Tuning an antibody Fv against a BlaI family penicillinase repressor

How can an antibody grip a surface where opposite charges sit among aromatic and aliphatic side chains? The site on this BlaI family penicillinase repressor from Bacillota combined strands, loops and part of a helix. Its lysines and carboxylates were costly to bury without partners, while its tyrosines, phenylalanine and leucines offered surfaces for close packing.

Target sequence: MNMKSLISESEWQVMKVIWNNDLISANDIINALESTTTWKPKTIKTLLSRLLKKEVIDFKKDGRTYLYYPLLEEKECIKGESKAFLKRVYGGVVNAMFTNFLEDYDLTEDEIDQLKDLLEKKEKSKGDRE

Starting Fv: VH: EVKLHQSGAELVNPGASVKISCKAPGYDVADNRIEWVKQRPGHGLEWIGEIYLDDGETNYNEKFKDKATFTADTSSNTAYMQLSSLTSDDSAVYYCAKGNYEYWGQGTTVTVSS VL: DIELTQSPSSMYASLGERVTITCKASQDISNRVNWFQQKPGKSPKTLIYHSKYLADGVPSRFSGSGSGQDYSLIISSLEFEDMGIYYCLQYRSKPRTFGGGTKLELK

Structure prediction before any mutation:
């Protein structure tokens, strides 16, 4: 079965703004994206409508405007996106993804040490479950 | 300021149909969702489903899928719910809501006589 | 369908009393819960969005909290105008479902 990402690339940029704010208006989202996109306000409102239909966000009224809040936490969405990417590109094979990444990217010593620490944590967590 | 106005009370025979209107102006182009809710005395509130005024997309509670049909007239910001093959169990107050339940209609009482 | 069980189904309380109404979901609903107040012959009124956000114009004596399957509506100091029936609604999944309601009456 083809696993597609719930949140599109354009929608993800909107979501990064919403996740950084507890409650935020459409106008404040537009202003926050002004420095990183050339999108018109209409485009951002279209993206908000799509996110509402996908149940990724919702809103409450505050005076004469709506304030948006996320329904999905960023870490949950990252997890889902990572799993969808692994399935779609690497057929769900974790070591194939890591092998390709390690072969193609130059990692700093700090990055390598951080990965080693993460693997050690994962190994210890697995042992603790036995 | 923002009002959802529903059509008036209906007294109807079993087996008939009724169509309830809900005039629901929008304040934000992103907010197009209308919710429909049923309330019977002693049975609390039941979600019937929703319709999006911009494209007519609908989602029904399976319990009401063969009972309720939603339509919309985008030009007049009016949503409709048709209830078909009415029985006494359909006697209730029906509400529409918009703005993530910030705005509710006044309710439409449907009474199905025997 | 996700079932919401409200407790208590009815209660009496005195003016100034702290009131807590609970809503227990049959599965995790991840804060996707709204709270409503309904007075006789009136439409419901939203009090709380998303377990914790106070609706516009609702007095600050109302608050919401909870996580997972367990959520609460709290009235810190009961006022006469707070009498009515309170409902929770989950929107974690479709169909959306309401709790059975809690009737709050003045002692």
């Amino acid at each position: 079965m083809n696993m597609k990402s719930l949140i599109s690339e354009s929608e993800w940029q909107v979501m990064k703004v919403i996740w950084n704010n507890d409650l935020i208006s459409a106008n404040d989202i537009i202003n926050a994206l002004e420095s990183t996109t050339t999108w018109k306000p209409k485009t951002i409102k279209t993206l908000l409508s799509r996110l509402l239909k996908k149940e990724v966000i919702d809103f409450k009224k505050d005076g004469r405007t709506y304030l948006y809040y996320p329904l999905l936490e960023e870490k949950e969405c990252i997890k889902g996106e990572s799993k969808a990417f692994l399935k779609r590109v690497y057929g769900g094979v974790v070591n194939a993804m890591f092998t390709n990444f390690l072969e193609d990217y130059d990692l700093t010593e700090d990055e390598i040490d951080q990965l080693k620490d993460l693997l050690e944590k994962k190994e210890k967590s697995k042992g603790d479950r036995e | 300021e923002v009002k959802l106005h529903q059509s008036g009370a209906e007294l109807v025979n079993p087996g008939a149909s009724v169509k309830i209107s809900c005039k629901a102006p929008g304040y934000d182009v992103a907010d197009n969702r209308i919710e429909w809710v049923k309330q019977r005395p002693g049975h609390g509130l039941e979600w019937i489903g929703e319709i999006y005024l911009d494209d007519g997309e609908t989602n029904y509670n399976e319990k009401f899928k063969d009972k309720a049909t939603f339509t919309a007239d985008t030009s007049s910001n009016t949503a409709y719910m048709q209830l078909s093959s009415l029985t006494s169990d359909d006697s209730a107050v029906y509400y529409c809501a918009k703005g993530n339940y910030e705005y509710w209609g006044q309710g439409t009482t449907v009474t199905v006589s025997s | 369908d996700i079932e919401l069980t409200q407790s208590p189904s009815s209660m009496y309380a005195s003016l100034g009393e702290r009131v807590t109404i609970t809503c227990k979901a049959s599965q995790d609903i991840s804060n996707r819960v709204n709270w409503f107040q309904q007075k006789p012959g009136k439409s419901p009124k939203t009090l709380i969005y998303h377990s914790k956000y106070l609706a516009d114009g609702v007095p600050s004596r109302f608050s919401g909290s909870g996580s997972g399957q367990d959520y609460s509506l709290i009235i810190s100091s009961l006022e006469f105008e707070d009498m009515g029936i309170y409902y929770c609604l989950q929107y974690r999944s479709k169909p959306r479902t309401f709790g059975g309601g809690t009737k709050l009456e003045l002692k």

The prefixes H: and L: mark the antibody's heavy and light chains, and residues without a prefix belong to the target. Numbering runs sequentially along each chain and follows no antibody scheme. All structures and outcomes here came from computational prediction, so real binding may differ. Each design was built on, and compared with, the best one so far, called the incumbent.

1. The edit L:L54->V shortened a CDR-L2 residue whose backbone formed a hydrogen bond with K60. Predicted binding was essentially unchanged, and the starting Fv remained the incumbent. Valine kept the bond, as one would expect of a contact made through the main chain.

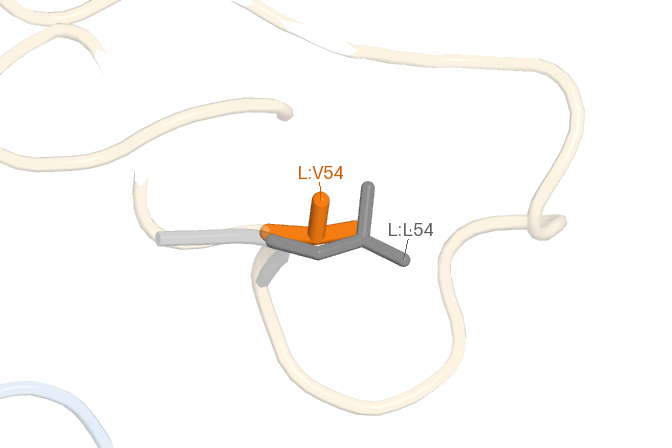
The edit L:L54->V has no target residue near enough to draw, and the close-ups show old side chains in gray, new ones in orange and target residues in blue. These views use one predicted model apiece and draw its polar contacts as dashes; only those that persist from model to model count as bonds in the text.

2. H:N100->A / L:D56->V replaced two polar residues. In CDR-H3, H:N100 had hydrogen-bonded to D58 and the F59 backbone while packing against F59. In CDR-L2, L:D56 had formed a salt bridge with K61 and a hydrogen bond to the G63 backbone, and had rested against the like-charged D62. The pair was predicted to impair binding severely and was dropped. No reliable bound structure emerged. Neither new side chain could form hydrogen bonds, a plausible cause, but their separate effects were unknown.

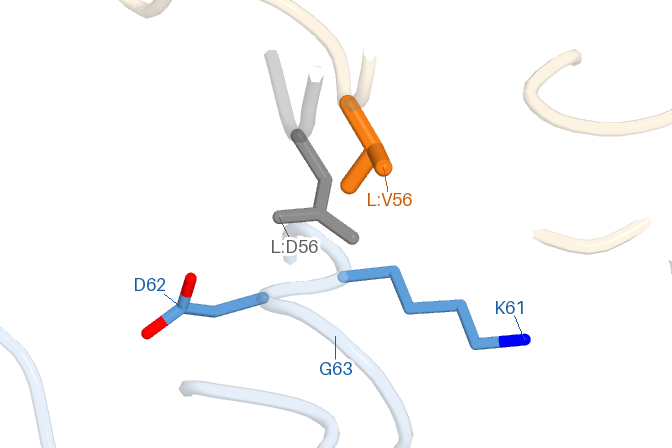
The edit L:D56->V is shown with target residues K61, D62 and G63.

3. L:L54->S put a small polar side chain at the position whose backbone bonded to K60. The design ranked level with the incumbent and was not kept. That bond survived, L:Y91 gained a hydrogen bond to Y69, and H:D28 and H:A30 lost their packing against Y66 and S49, respectively. With valine and serine both tolerated, the leucine side chain seemed to contribute little.

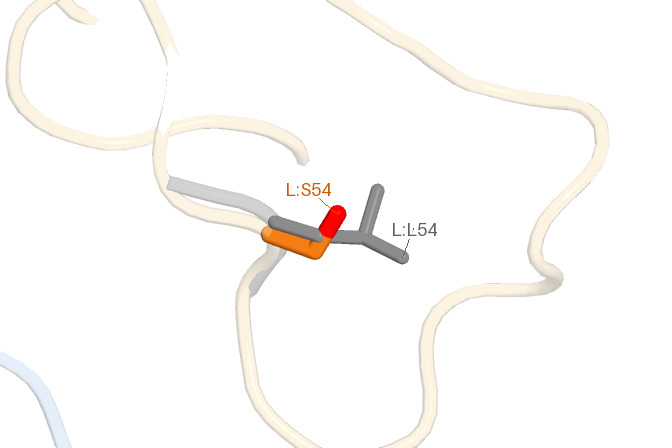
The edit L:L54->S is shown, with no target residue close enough to include.

4. H:N100->K exchanged the amide that contacted D58 and F59 for a long, positive side chain. Affinity was expected to fall sharply, and the asparagine stayed. The complex could not be modelled with confidence. Although lysine might in principle have paired with D58, this spot probably needed the short reach of asparagine and its ability to both donate and accept hydrogen bonds.

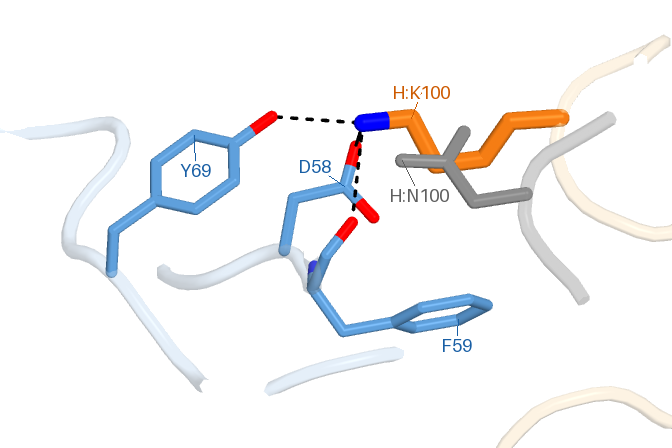
The edit H:N100->K is shown with target residues D58, F59 and Y69.

5. In CDR-H1, H:D31->Y enlarged a residue that had packed against F59 and Y66 and hydrogen-bonded to Y66. This design ranked worse and was set aside. The tyrosine touched both aromatics and reached L52 but lacked the hydrogen bond. H:N100 gained packing against D58, while H:V29 and H:A30 came away from K45 and S49. The bulky ring may have shifted the loop unfavorably, though the contacts alone did not settle the cause.

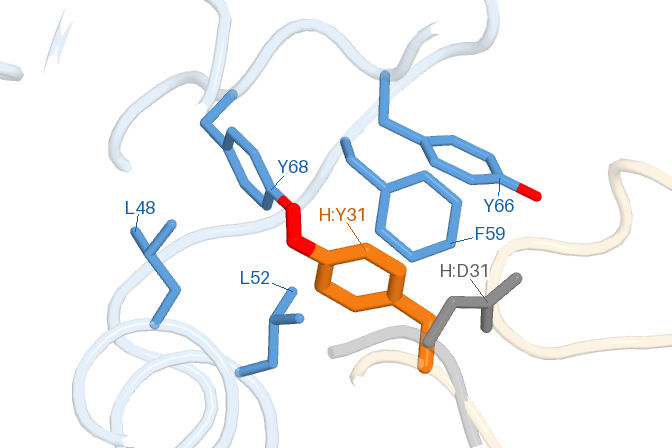
The edit H:D31->Y is shown with target residues L48, L52, F59, Y66 and Y68.

6. L:H50->A removed a CDR-L2 ring that had rested against Y69. The edit was predicted to impair binding greatly, so the histidine was retained. No dependable binding arrangement was found for the alanine version. A methyl group presumably could not fill the space beside Y69, suggesting that a modest-looking contact supported much of the interface.

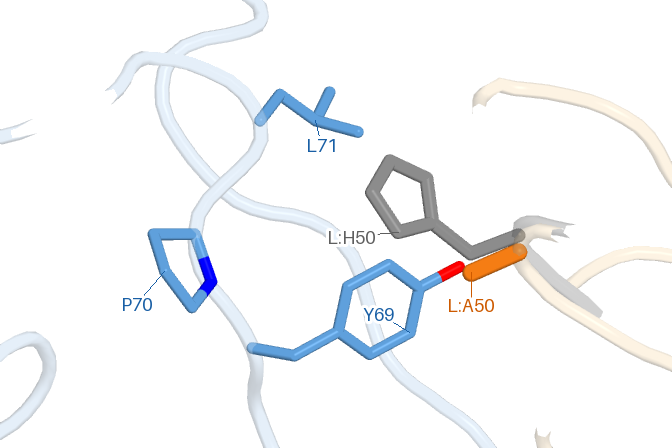
The edit L:H50->A is shown with target residues Y69, P70 and L71.

7. H:A30->P introduced a ring into CDR-H1 where alanine had touched S49. Predicted binding improved, and this design became the incumbent. Proline packed against F59, Y66 and Y68. H:V29 moved from K45 to Y66, H:D28 left Y66, and H:D31 lost its hydrogen bond to that tyrosine. Farther off, L:D56 added packing against K61. Proline sits well against aromatic faces and restricts the backbone, so it may have both filled this cluster and steadied the loop.

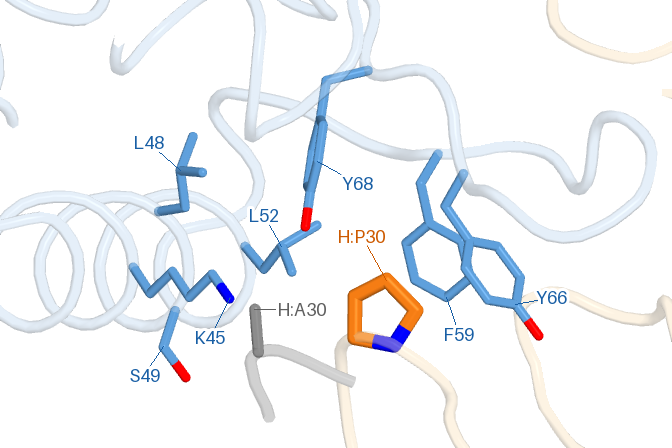
The edit H:A30->P is shown with nearby target residues, including S49, F59, Y66 and Y68.

8. H:E57->Q neutralized a CDR-H2 residue that formed a salt bridge with K53 in the incumbent. The ranking hardly moved, and the glutamate was left in place. Glutamine only grazed K53. The bridge was apparently dispensable, perhaps because H:D55 offered the same lysine another acidic partner.

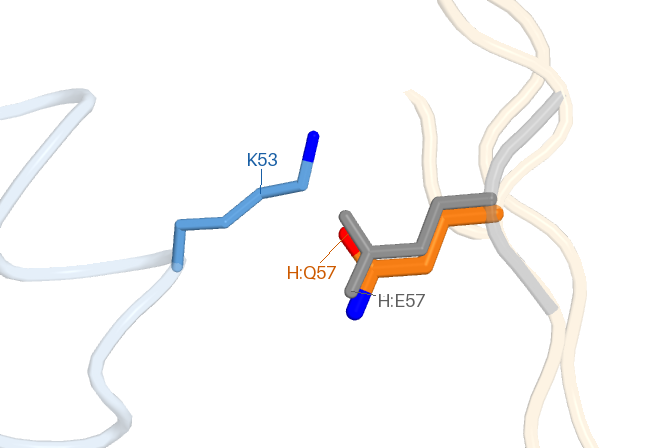
The edit H:E57->Q is shown with target residue K53.

9. H:P30->K / L:L54->Y altered the proline lying against F59, Y66 and Y68, along with the residue whose backbone bonded to K60. The combination was expected to reduce affinity substantially and was discarded. Lysine touched only Y66 of the three aromatics, while tyrosine preserved the backbone bond. H:D54 gained a salt bridge with K53 and L:Y91 a hydrogen bond to Y69, but L:H50 lost packing against L71, as did L:D56 against K61. Poorer filling of the aromatic cluster was a likely cause, although the large tyrosine was never tested alone.

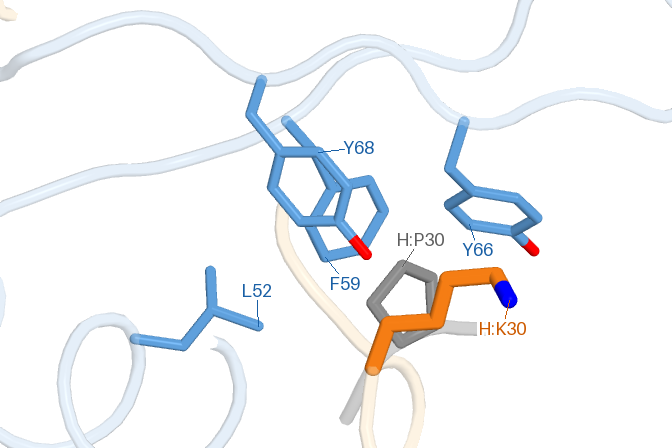
The edit H:P30->K is shown with target residues L52, F59, Y66 and Y68.

10. L:R32->H / L:K94->R changed two basic residues. In CDR-L1, L:R32 had packed against L71 and hydrogen-bonded to its backbone, and in CDR-L3, L:K94 had formed a salt bridge with E55. The design ranked better and took over as incumbent, carrying both edits forward with H:P30. Histidine kept the packing without the hydrogen bond, and arginine maintained the bridge. No added contact explained the gain, though a compact, largely neutral ring may have suited the nonpolar L71 better than a flexible cation.

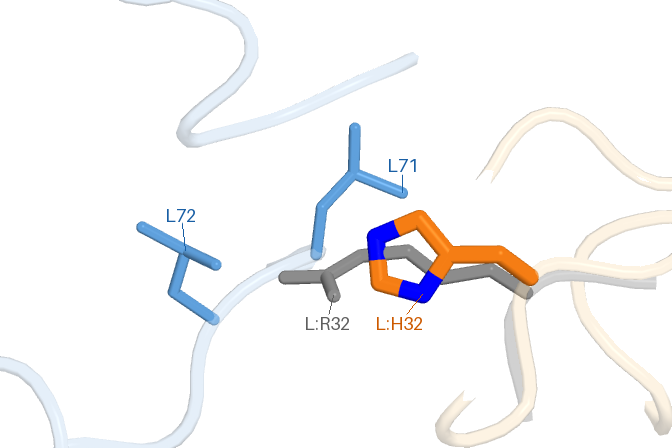
The edit L:R32->H is shown with target residues L71 and L72.

11. L:Y53->R replaced a CDR-L2 tyrosine that packed against D22, L23 and Y69 and hydrogen-bonded to the D22 backbone. A large loss of affinity was predicted, and the incumbent stood. Arginine formed a salt bridge with D22 and still touched Y69, but gave up L23 and the backbone bond. Across the interface, H:N100 lost both contacts with F59, and H:D28 and H:D31 replaced H:V29 against Y66. The new charge pair apparently could not make up for the ring's fit, and the whole Fv may have shifted.

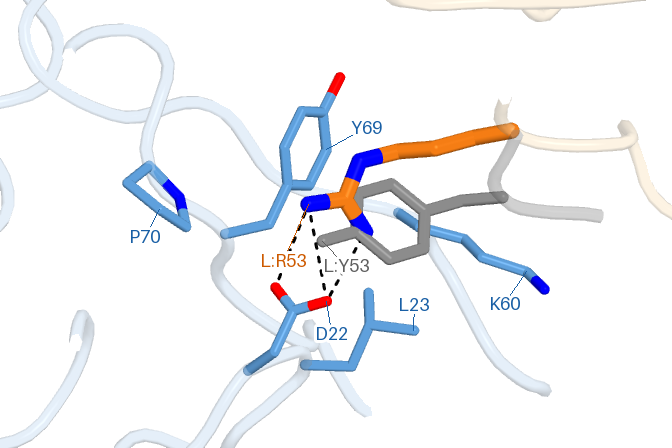
The edit L:Y53->R is shown with target residues D22, L23, K60, Y69 and P70.

12. H:P30->N / H:G99->I changed the proline in the aromatic cluster and a CDR-H3 glycine that had only brushed F59. The result ranked far worse, and neither edit was adopted. Asparagine packed against Y66 and hydrogen-bonded to Y68, while isoleucine packed against F59. Meanwhile, H:V29 lost Y66, and both H:N100 and L:Y49 lost contact with Y69. Reduced packing at H:30 or crowding beside H:N100 could have been responsible.

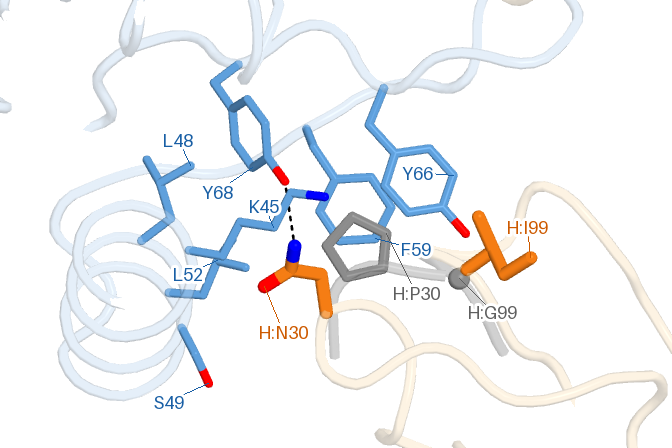
The edits H:P30->N / H:G99->I are shown with nearby target residues, including F59, Y66 and Y68.

13. L:H32->F / L:Y53->L placed purely hydrophobic side chains where histidine had touched L71 and tyrosine had engaged D22, L23 and Y69. Together they were predicted to impair binding heavily, leaving the incumbent in place. Phenylalanine still met L71. Leucine touched K60 and Y69 but neither D22 nor L23, and L:Y49 lost Y69. An unfavorable approach between H:E50 and E55 also disappeared. As in design 11, losing the tyrosine's reach and hydroxyl was a likely cause, though the phenylalanine may have contributed.

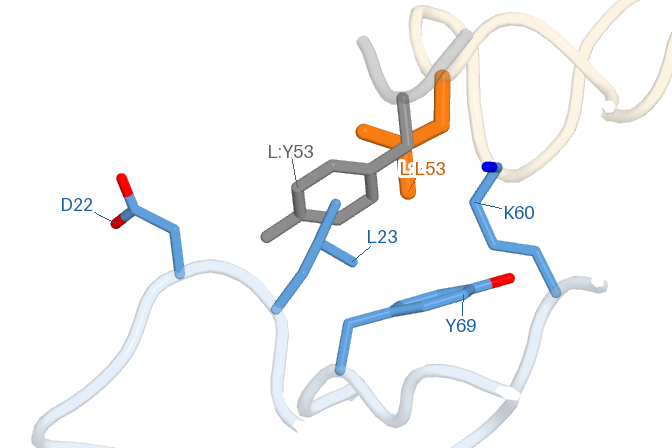
The edit L:Y53->L is shown with target residues D22, L23, K60 and Y69.

14. L:R94->K restored the original residue where arginine paired with E55. No appreciable change in affinity was expected, and the incumbent kept its arginine. Lysine made the same salt bridge, while L:R96 lost its own bridge to E55 and L:R92 drew near the like-charged K4. Because this design retained L:H32, it suggested that the histidine accounted for most of the gain in design 10.

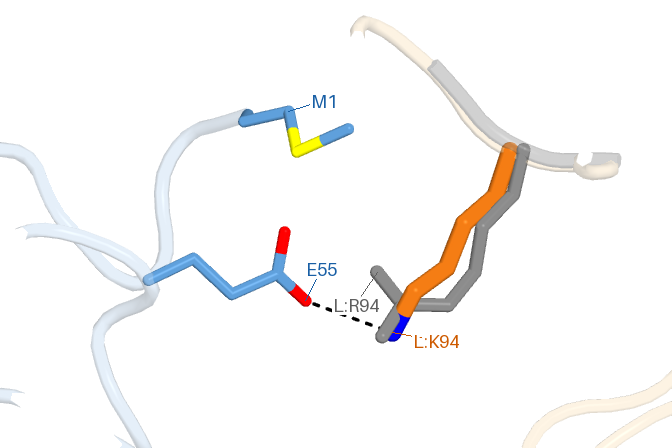
The edit L:R94->K is shown with target residues M1 and E55.

15. H:P30->A / H:Y103->R reverted the proline that touched F59, Y66 and Y68, and replaced a CDR-H3 tyrosine that packed against K61 and hydrogen-bonded to Y66. The design ranked worse and was not carried forward. Alanine reached F59 and Y66 but not Y68, and arginine made only a glancing contact with Y66. H:V29 swung toward K45 and S49, H:D28 returned to Y66, and H:D31 lost F59. Undoing the proline probably cost something, given design 7, and a positive charge near K61 may have added to the penalty.

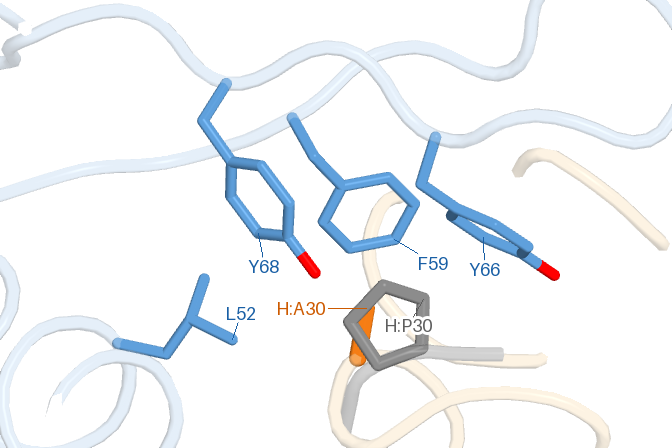
The edit H:P30->A is shown with target residues L52, F59, Y66 and Y68.

The best overall was design 10, which carried H:A30->P / L:R32->H / L:K94->R. It ranked far better than the starting Fv, and its interface was predicted with moderate confidence.

Final Fv: VH: EVKLHQSGAELVNPGASVKISCKAPGYDVPDNRIEWVKQRPGHGLEWIGEIYLDDGETNYNEKFKDKATFTADTSSNTAYMQLSSLTSDDSAVYYCAKGNYEYWGQGTTVTVSS VL: DIELTQSPSSMYASLGERVTITCKASQDISNHVNWFQQKPGKSPKTLIYHSKYLADGVPSRFSGSGSGQDYSLIISSLEFEDMGIYYCLQYRSRPRTFGGGTKLELK

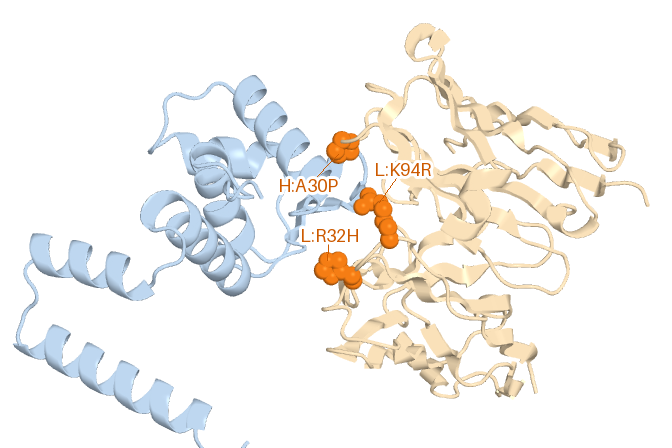
The final complex is shown with the target in pale blue, the Fv in pale orange and the side chains that differ from the start as orange spheres.

For this target, the predictions favored close-fitting rings at the aromatic and nonpolar patches: proline at H:30 against F59, Y66 and Y68, histidine at L:50 beside Y69, tyrosine at L:53 spanning D22, L23 and Y69, and histidine at L:32 against L71. They also favored asparagine at H:100, whose short amide bonded to D58, Y69 and the F59 backbone. Charge pairs looked more forgiving, since either lysine or arginine served at L:94 opposite E55 and H:E57 could be neutralized. L:54, which bonded through its backbone, accepted smaller side chains. The predictions argued against a bulky ring at H:31, a long cation at H:100 or L:53, and trimming L:50 to alanine. L:D56, H:G99 and H:Y103 were changed only in pairs that ranked worse, so keeping them was the cautious choice, although their individual importance remained unknown.